The target is a putative PIN-family toxin component of a toxin-antitoxin system from the Patescibacteria group.

Target sequence: MARIKRVVIDTNVWLSALYFSGKPAQVVNLIEDKKMISIISGFILQEIKEKMVINFDTPVYAANATISYISSLSEVASLKGVDFDLRDSDDNQVLETAVVGKCDFLITGDRDLLSLEKYNQVKMITPAQFLANFKI

Starting nanobody, numbered sequentially along the chain: EVQLVESGGGVVQPGRSLRLSCAASGFTFSSYLMSWVRQAPGKGLEWIGDIFLGGFTYYNPSLKSLVTISRDDSTNTLYLQMNSLRAEDTAIYYCAKGRGLVPGFYDLWGKGTLVTVSS

Structure prediction before any mutation:
């Protein structure tokens, strides 16, 4: 039986998928089609909500609806506060989500995370690179 | 033609239930967030709720216990079930198509169906 891939999508890739068309939206479509398992944490959910309201001027009700939808598509991981010594503390939480969730991929456009290339079994990859190598 | 057509409105007694339908055509219905919105006489638009791809629903908290939204992607039809109707539920009921995955960004609306809750 082929093992379904487990992925974490960082906050900015989620936001790009929510508000724009493109590669990030195509990645989210694969989660909606159950072609892979989305792993998320309360940290990422909260960050998405905050940026929807603050950066995109989205009404709170719409942000809550969208967060509830994203949560319903995903397996929620509980973080323990592990410190990976990353420059950006937000990147630390995203990496922890991938580690706790036993993910195959962390899908991101963040250069600091991408420069790691890999942590344990977790591979850092852009939406475009992920889609180019996706095989159903 | 790309369109949404609501039906099932009419005059109904208080306390009764009513199911509205919205027939979609001209686009891939299953790919879009859909919504119900209503407008009571002399009032602004009131959002009722959304249904996402795959059937996940999110409701206006003030209406959550009174309404159920469902979709049938095989027949391109959106439904609104309303229970225990009250006079204040008298309104024109619209269905709307989302542009993306964020509620409130609708790019297609139906003409509406009138529901009158009256003795």
């Amino acid at each position: 039986m082929a093992r379904i891939k487990r992925v974490v999508i960082d906050t900015n890739v989620w936001l790009s998928a929510l508000y724009f068309s493109g590669k990030p939206a195509q990645v989210v479509n694969l989660i909606e089609d159950k072609k892979m398992i989305s792993i998320i944490s309360g940290f990422i959910l909260q960050e998405i909500k905050e940026k929807m309201v603050i950066n995109f001027d989205t009404p709170v009700y719409a942000a809550n609806a969208t967060i509830s939808y994203i949560s319903s598509l995903s397996e929620v991981a509980s973080l323990k506060g592990v410190d990976f010594d990353l420059r950006d503390s937000d990147d630390n939480q995203v990496l922890e989500t991938a580690v706790v969730g036993k993910c195959d991929f962390l899908i991101t456009g963040d250069r600091d995370l991408l420069s790691l290339e890999k942590y344990n079994q977790v591979k850092m990859i852009t939406p475009a690179q992920f889609l180019a190598n996706f095989k159903i | 033609e790309v369109q949404l057509v609501e039906s099932g409105g009419g005059v109904v007694q208080p306390g009764r239930s009513l199911r509205l339908s919205c027939a979609a055509s001209g686009f891939t219905f299953s790919s879009y967030l859909m919504s119900w919105v209503r407008q009571a006489p002399g009032k602004g638009l009131e959002w009722i709720g959304d249904i996402f791809l795959g059937g996940f629903t999110y409701y206006n908290p003030s209406l959550k216990s009174l309404v159920t939204i469902s979709r049938d992607d095989s027949t391109n039809t959106l439904y609104l079930q309303m229970n225990s109707l009250r006079a204040e539920d008298t309104a024109i009921y619209y269905c709307a198509k989302g542009r993306g995955l964020v509620p409130g960004f609708y790019d297609l609306w139906g003409k509406g169906t009138l529901v009158t809750v009256s003795s």

All structures and outcomes here are computed, and none is measured.

## Trial 1: Tyr58

Problem: The binder's Tyr58, in CDR2, rests against the target's Asn64, Ala65 and Ser68. Can we change Tyr58 to Thr without losing binding?

Solution: Yes, predicted binding improves, and this variant becomes the reference, the design to beat. Thr58 keeps only the Ala65 contact, but binder Leu101 gains a backbone-to-backbone hydrogen bond with target Leu18, and binder Phe105 meets the target's own Thr58. The smaller side chain may let CDR3 settle closer.

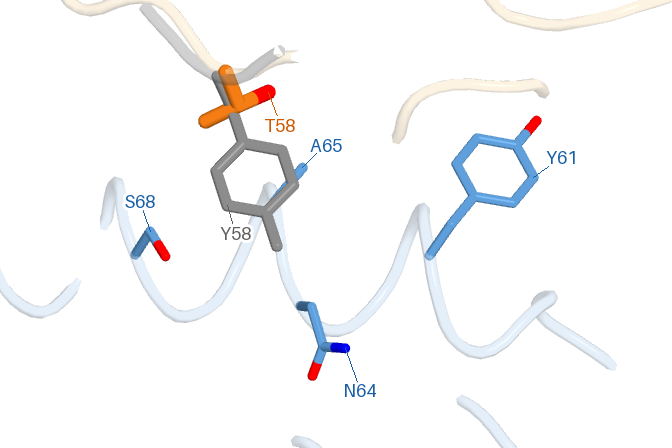
Tyr58 to Thr, with the old side chain gray, the new one orange, and target Tyr61, Asn64, Ala65 and Ser68 blue. Throughout, dashed lines are the polar contacts of just the one model drawn; a bond that most other predictions lack is treated as absent in the text.

## Trial 2: Phe56 and Thr58

Problem: Binder Phe56 lies against target Ser68, Tyr69 and Ser72, and binder Thr58 against Ala65. Do Phe56 to Tyr and Thr58 to Ser together give better affinity than the reference?

Solution: No, predicted affinity is poorer. Both positions keep their contacts, and Tyr56 adds a hydrogen bond to the Ser68 backbone. The contacts do not explain the loss, and neither edit can be blamed alone.

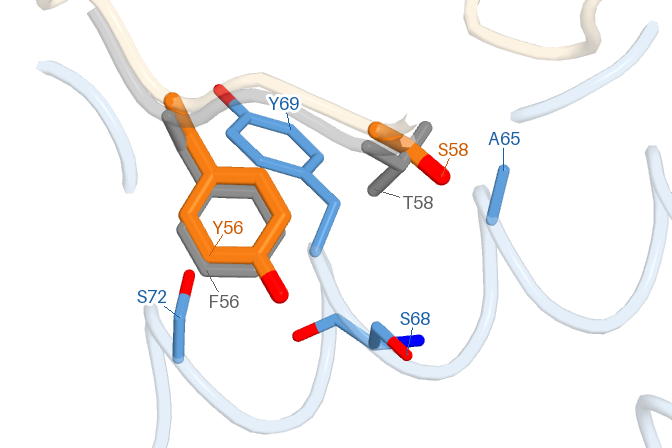
Phe56 to Tyr and Thr58 to Ser beside target Ala65, Ser68, Tyr69 and Ser72.

## Trial 3: Gly100

Problem: Gly100, in the binder's CDR3, only grazes target Leu18. Is it fair to say that Gly100 to Arg outperforms the reference?

Solution: No, it is predicted to underperform. Arg100 forms a hydrogen bond with target Asn29 and a salt bridge with Glu32. However, binder Leu101 loses its bond to Leu18, while binder Pro103 and Phe105 leave target Ala65 and Tyr19, respectively. Reaching these polar partners seems to unseat the loop.

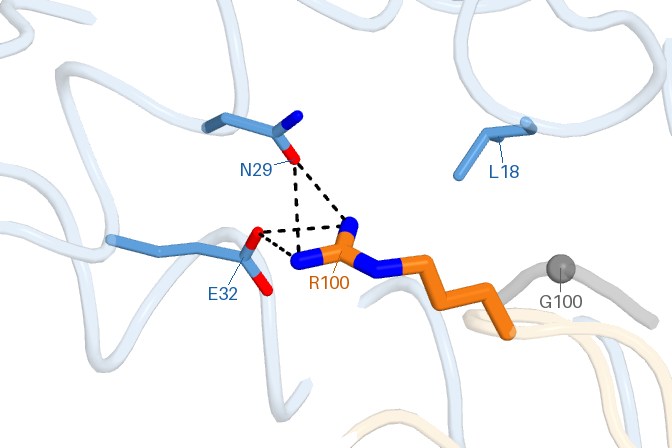
Gly100 to Arg with target Leu18, Asn29 and Glu32.

## Trial 4: Phe52 and Phe56

Problem: In CDR2, Phe52 contacts target Ala65 and Tyr69, while Phe56 covers Ser68, Tyr69 and Ser72. Phe52 to Tyr with Phe56 to Ser: good idea or bad?

Solution: Bad idea; predicted binding drops sharply. Tyr52 retains only Tyr69, Ser56 scarcely reaches Tyr69 and Ser72, and binder Pro103 loses Ala65. Reduced packing along this target helix is a likely cause, though the edits are not separated.

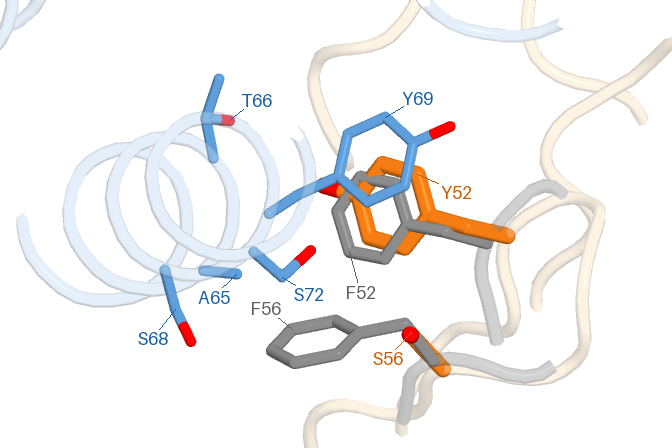
Phe52 to Tyr and Phe56 to Ser near target Ala65, Ser68, Tyr69 and Ser72.

## Trial 5: Phe56

Problem: Can we change binder Phe56 to Asn, replacing the ring on target Ser68, Tyr69 and Ser72, and keep binding?

Solution: No, binding is expected to fall steeply. Asn56 only brushes Ser72, and binder Pro103 and Phe105 lose target Ala65 and Thr58, respectively. A short polar amide probably cannot replace the ring's broad packing surface.

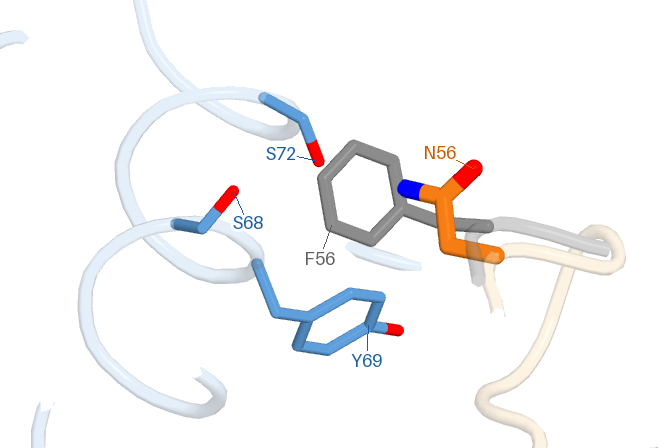
Phe56 to Asn with target Ser68, Tyr69 and Ser72.

## Trial 6: Leu101

Problem: Leu101 in CDR3 nestles against target Leu18 and Tyr69, and its backbone hydrogen-bonds to Leu18 and Thr66. Does Leu101 to Val improve affinity?

Solution: No, modelled affinity is far poorer. Val101 still touches Leu18 but loses Tyr69 and both hydrogen bonds, and other CDR3 contacts with target Ala65 and Tyr19 disappear. Valine is shorter and branches nearer the backbone, so it may fail to span the site.

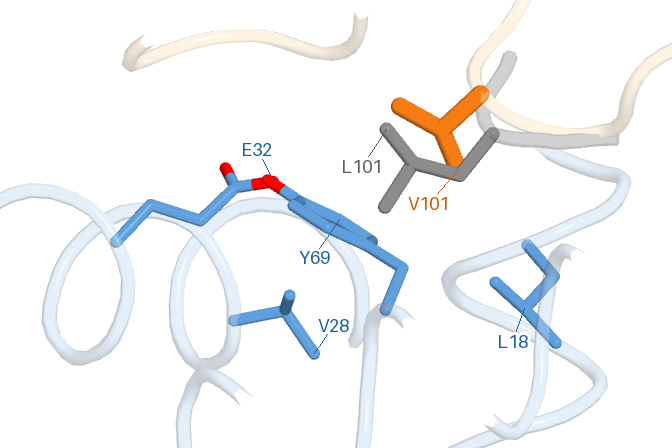
Leu101 to Val among target Leu18, Val28, Glu32 and Tyr69.

## Trial 7: Phe56 and Phe105

Problem: Binder Phe56 covers target Ser68, Tyr69 and Ser72, and Phe105 in CDR3 meets target Tyr19 and Thr58. Does Phe56 to Leu with Phe105 to Asn outperform the reference?

Solution: No, it underperforms in the prediction. Leu56 keeps Ser68 and Tyr69, and Asn105 hardly touches Tyr19. Binder Leu53 gains contact with Tyr69, apparently too little to make up for two aromatic rings.

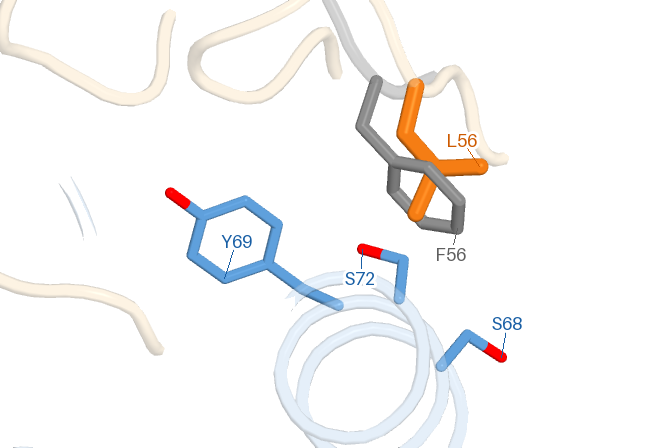
Phe56 to Leu beside target Ser68, Tyr69 and Ser72.

## Trial 8: Asp50

Problem: Asp50 in CDR2 makes only glancing contact with target Ala65. Is Asp50 to Leu a good idea or a bad one?

Solution: A bad one; predicted binding drops greatly, and no reliable bound arrangement emerges. The old contact does not explain this. Aspartate may help support the binder's own loops.

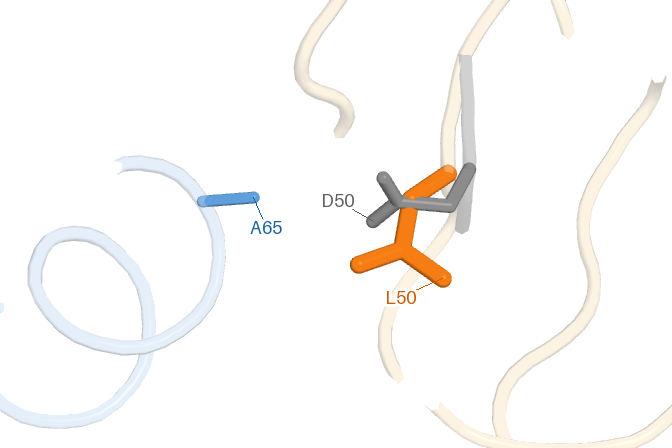
Asp50 to Leu near target Ala65, with the variant laid onto the earlier design's pose.

## Trial 9: Gly54 and Gly98

Problem: Neither Gly54 in CDR2 nor Gly98 in CDR3 touches the target consistently. Can we change Gly54 to Asn and Gly98 to Ala without losing binding?

Solution: Yes, predicted binding improves, and both edits join Thr58 in the reference. Asn54 skims target Tyr69 and Leu73, Ala98 makes no lasting contact, and binder Phe52 loses target Ala65. These contacts hardly explain a gain. Replacing flexible glycines may steady the loops, but neither edit can claim the credit alone.

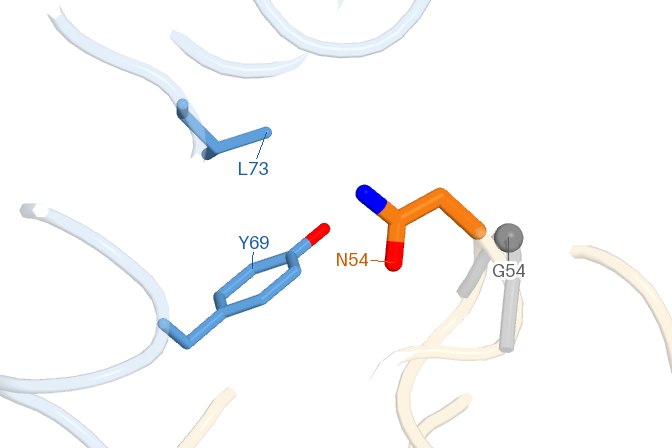
Gly54 to Asn with target Tyr69 and Leu73.

## Trial 10: Pro103

Problem: Pro103 in CDR3 sits against target Ala62 and Ala65. Does Pro103 to Tyr give better affinity than the new reference?

Solution: No, computed affinity is much poorer, and the binder cannot be placed with confidence. The large ring probably lacks room against the helix, and the loop also gives up proline's rigidity.

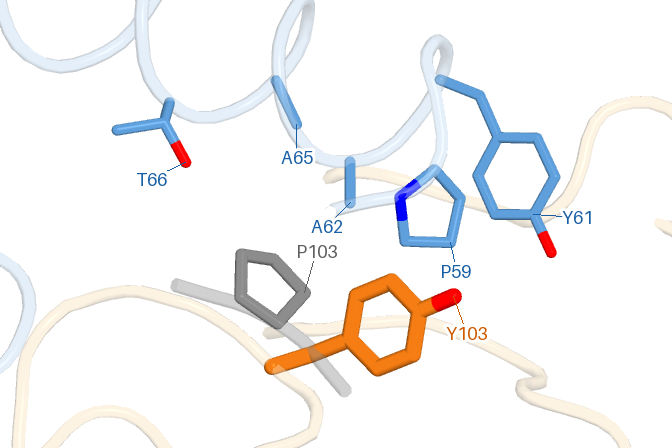
Pro103 to Tyr near target Tyr61, Ala62, Ala65 and Thr66.

## Trial 11: Pro103

Problem: Take the same binder proline on target Ala62 and Ala65. Would you say Pro103 to Ile outperforms the reference?

Solution: It is predicted to underperform by a wide margin. Ile103 touches target Tyr61 and Ala62 but loses Ala65. Together with the tyrosine result, this suggests that proline's compact shape or backbone constraint matters more than hydrophobic bulk.

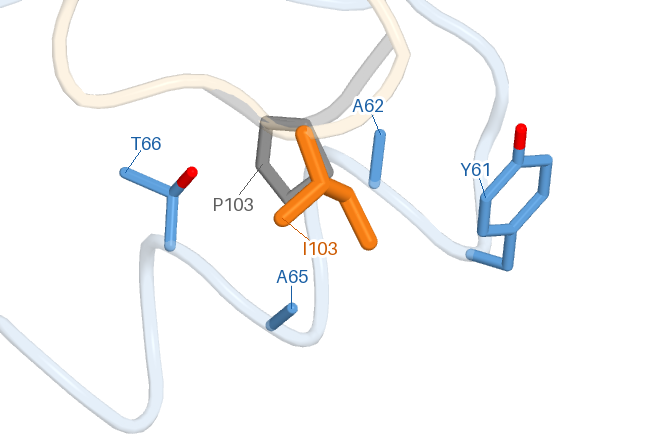
Pro103 to Ile near target Tyr61, Ala62, Ala65 and Thr66.

## Trial 12: Phe56

Problem: Return to binder Phe56, lying across target Ser68, Tyr69 and Ser72. Phe56 to Val: good idea or bad?

Solution: Bad idea; modelled binding falls sharply. Val56 only grazes Ser72, although binder Phe52 regains target Ala65. Valine is hydrophobic but seems too short to cover this patch.

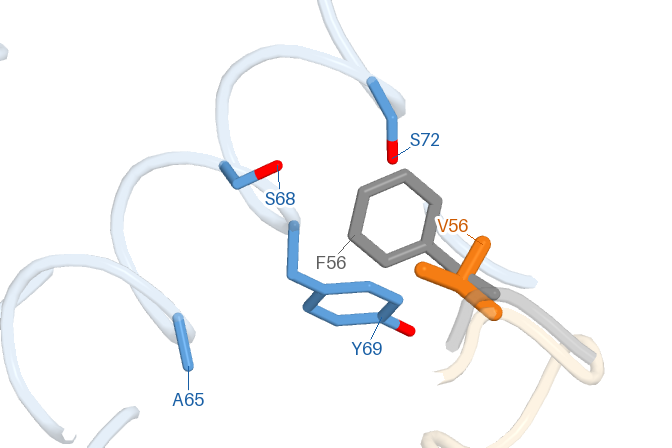
Phe56 to Val with target Ala65, Ser68, Tyr69 and Ser72.

## Trial 13: Phe56

Problem: Can we change binder Phe56 to Lys, offering target Ser68, Tyr69 and Ser72 a long, flexible chain, without losing binding?

Solution: No, a large loss is predicted. Yet Lys56 contacts Ser68 and Tyr69 and hydrogen-bonds to Ser68, while binder Phe52 and Asn54 gain packing on target Ala65 and Tyr69. Apart from the missing Ser72, the contacts offer no explanation. Immobilizing a charged chain and partly stripping its water may be costly.

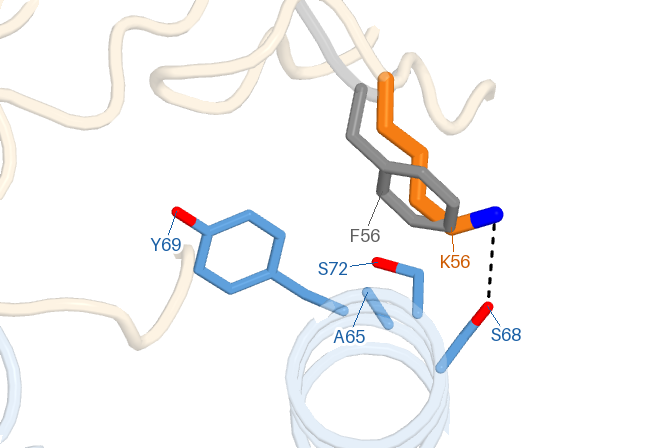
Phe56 to Lys with target Ala65, Ser68, Tyr69 and Ser72.

## Trial 14: Val102

Problem: Val102 in CDR3 tucks among target Leu18, Tyr19 and Met52. Does Val102 to Phe improve affinity?

Solution: No, predicted affinity is far poorer, with no dependable model of the complex. Valine may already fill this hydrophobic pocket, leaving no space for a ring.

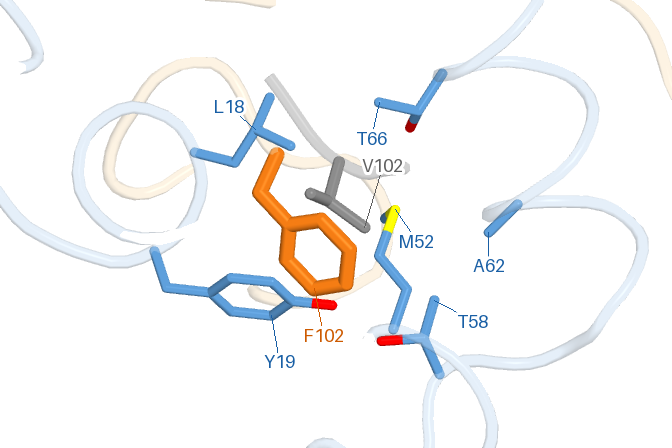
Val102 to Phe among target residues including Leu18, Tyr19 and Met52.

## Trial 15: Phe56

Problem: Binder Phe56 still spans target Ser68, Tyr69 and Ser72. Is it true that Phe56 to Ile outperforms the reference?

Solution: No, it is predicted to fall far short. Like valine, Ile56 just brushes Ser72, while binder Phe52 recovers target Ala65. The patch appears to favor a flat ring over hydrophobicity alone.

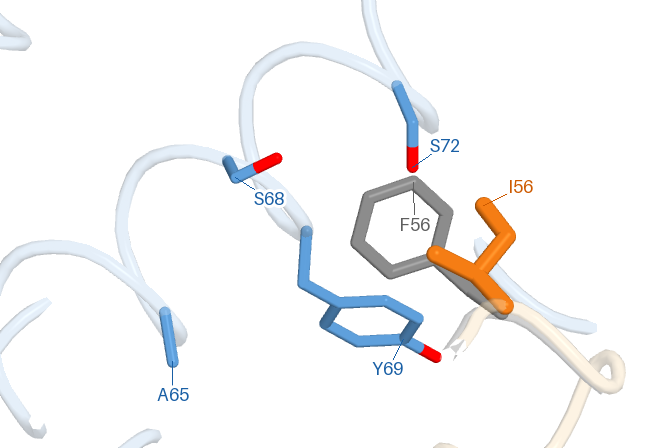
Phe56 to Ile with target Ala65, Ser68, Tyr69 and Ser72.

## Trial 16: Arg99

Problem: Arg99 in CDR3 lightly touches target Tyr19. Is Arg99 to Tyr a good idea or a bad one?

Solution: Neither, really. Predicted binding holds about steady, and the reference keeps Arg99. Tyr99 makes the same faint contact, suggesting that neither side chain contributes much.

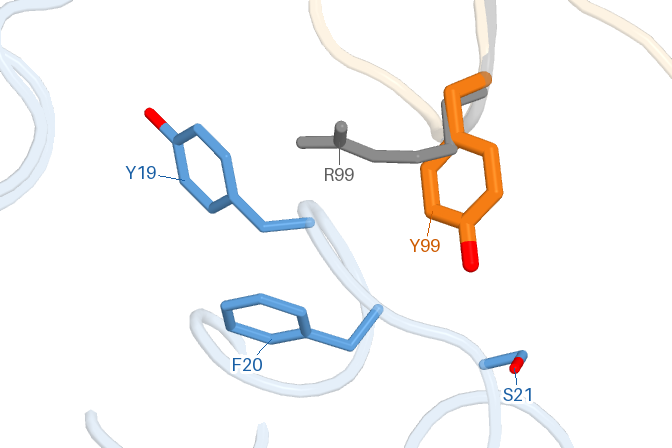
Arg99 to Tyr near target Tyr19, Phe20 and Ser21.

## Trial 17: Gly100

Problem: Binder Gly100 still only grazes target Leu18. With Asn54 and Ala98 now in the binder, can we change Gly100 to Arg without losing binding?

Solution: Yes, predicted binding improves, and Arg100 enters the reference. This time it hydrogen-bonds to the backbones of target Ala17 and Phe20 and lies along Leu18, Tyr19 and Phe20. Only Asn54 and Ala98 distinguish this variant from that of trial 3, so one or both probably let arginine fit without unseating the loop.

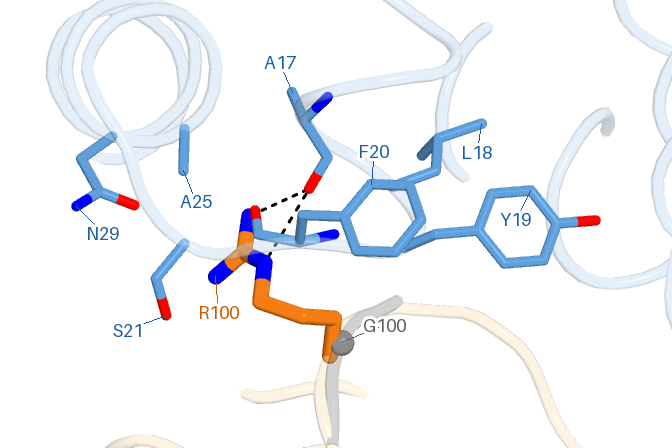
Gly100 to Arg beside target Ala17, Leu18, Tyr19 and Phe20.

## What the predictions favor

The best design combines Gly54 to Asn, Tyr58 to Thr, Gly98 to Ala and Gly100 to Arg. It is predicted to bind far better than the start, with a confidently modelled interface.

Final sequence: EVQLVESGGGVVQPGRSLRLSCAASGFTFSSYLMSWVRQAPGKGLEWIGDIFLNGFTTYNPSLKSLVTISRDDSTNTLYLQMNSLRAEDTAIYYCAKARRLVPGFYDLWGKGTLVTVSS

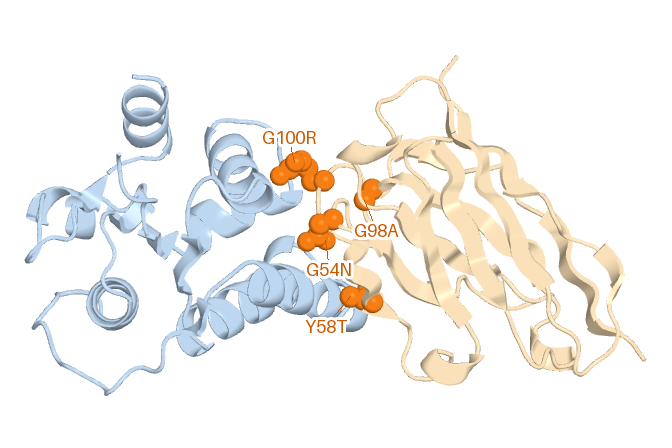
The final complex, with the target pale blue, the binder pale orange, and side chains that differ from the start as orange spheres.

Along the target helix from Tyr61 to Ser72, the predictions favor broad packing. Binder Trp47 meets Tyr61, binder Phe52 and Leu53 meet Tyr69, and binder Phe56 covers Ser68, Tyr69 and Ser72. Every variant replacing Phe56 fares worse, even with an added hydrogen bond. At binder position 58, the smaller threonine beats tyrosine.

In CDR3, they favor closely fitted hydrophobic shapes: Leu101 bridging target Leu18 and Tyr69, Val102 beside target Met52, Pro103 on target Ala62, and Phe105 on target Tyr19 and Thr58. Arg100 adds bonds to the target backbone, but helps only in the design carrying Asn54 and Ala98.

The predictions argue against shortening binder Leu101, enlarging Val102 or Pro103, or assuming that a residue with little target contact, such as binder Asp50, is free to change.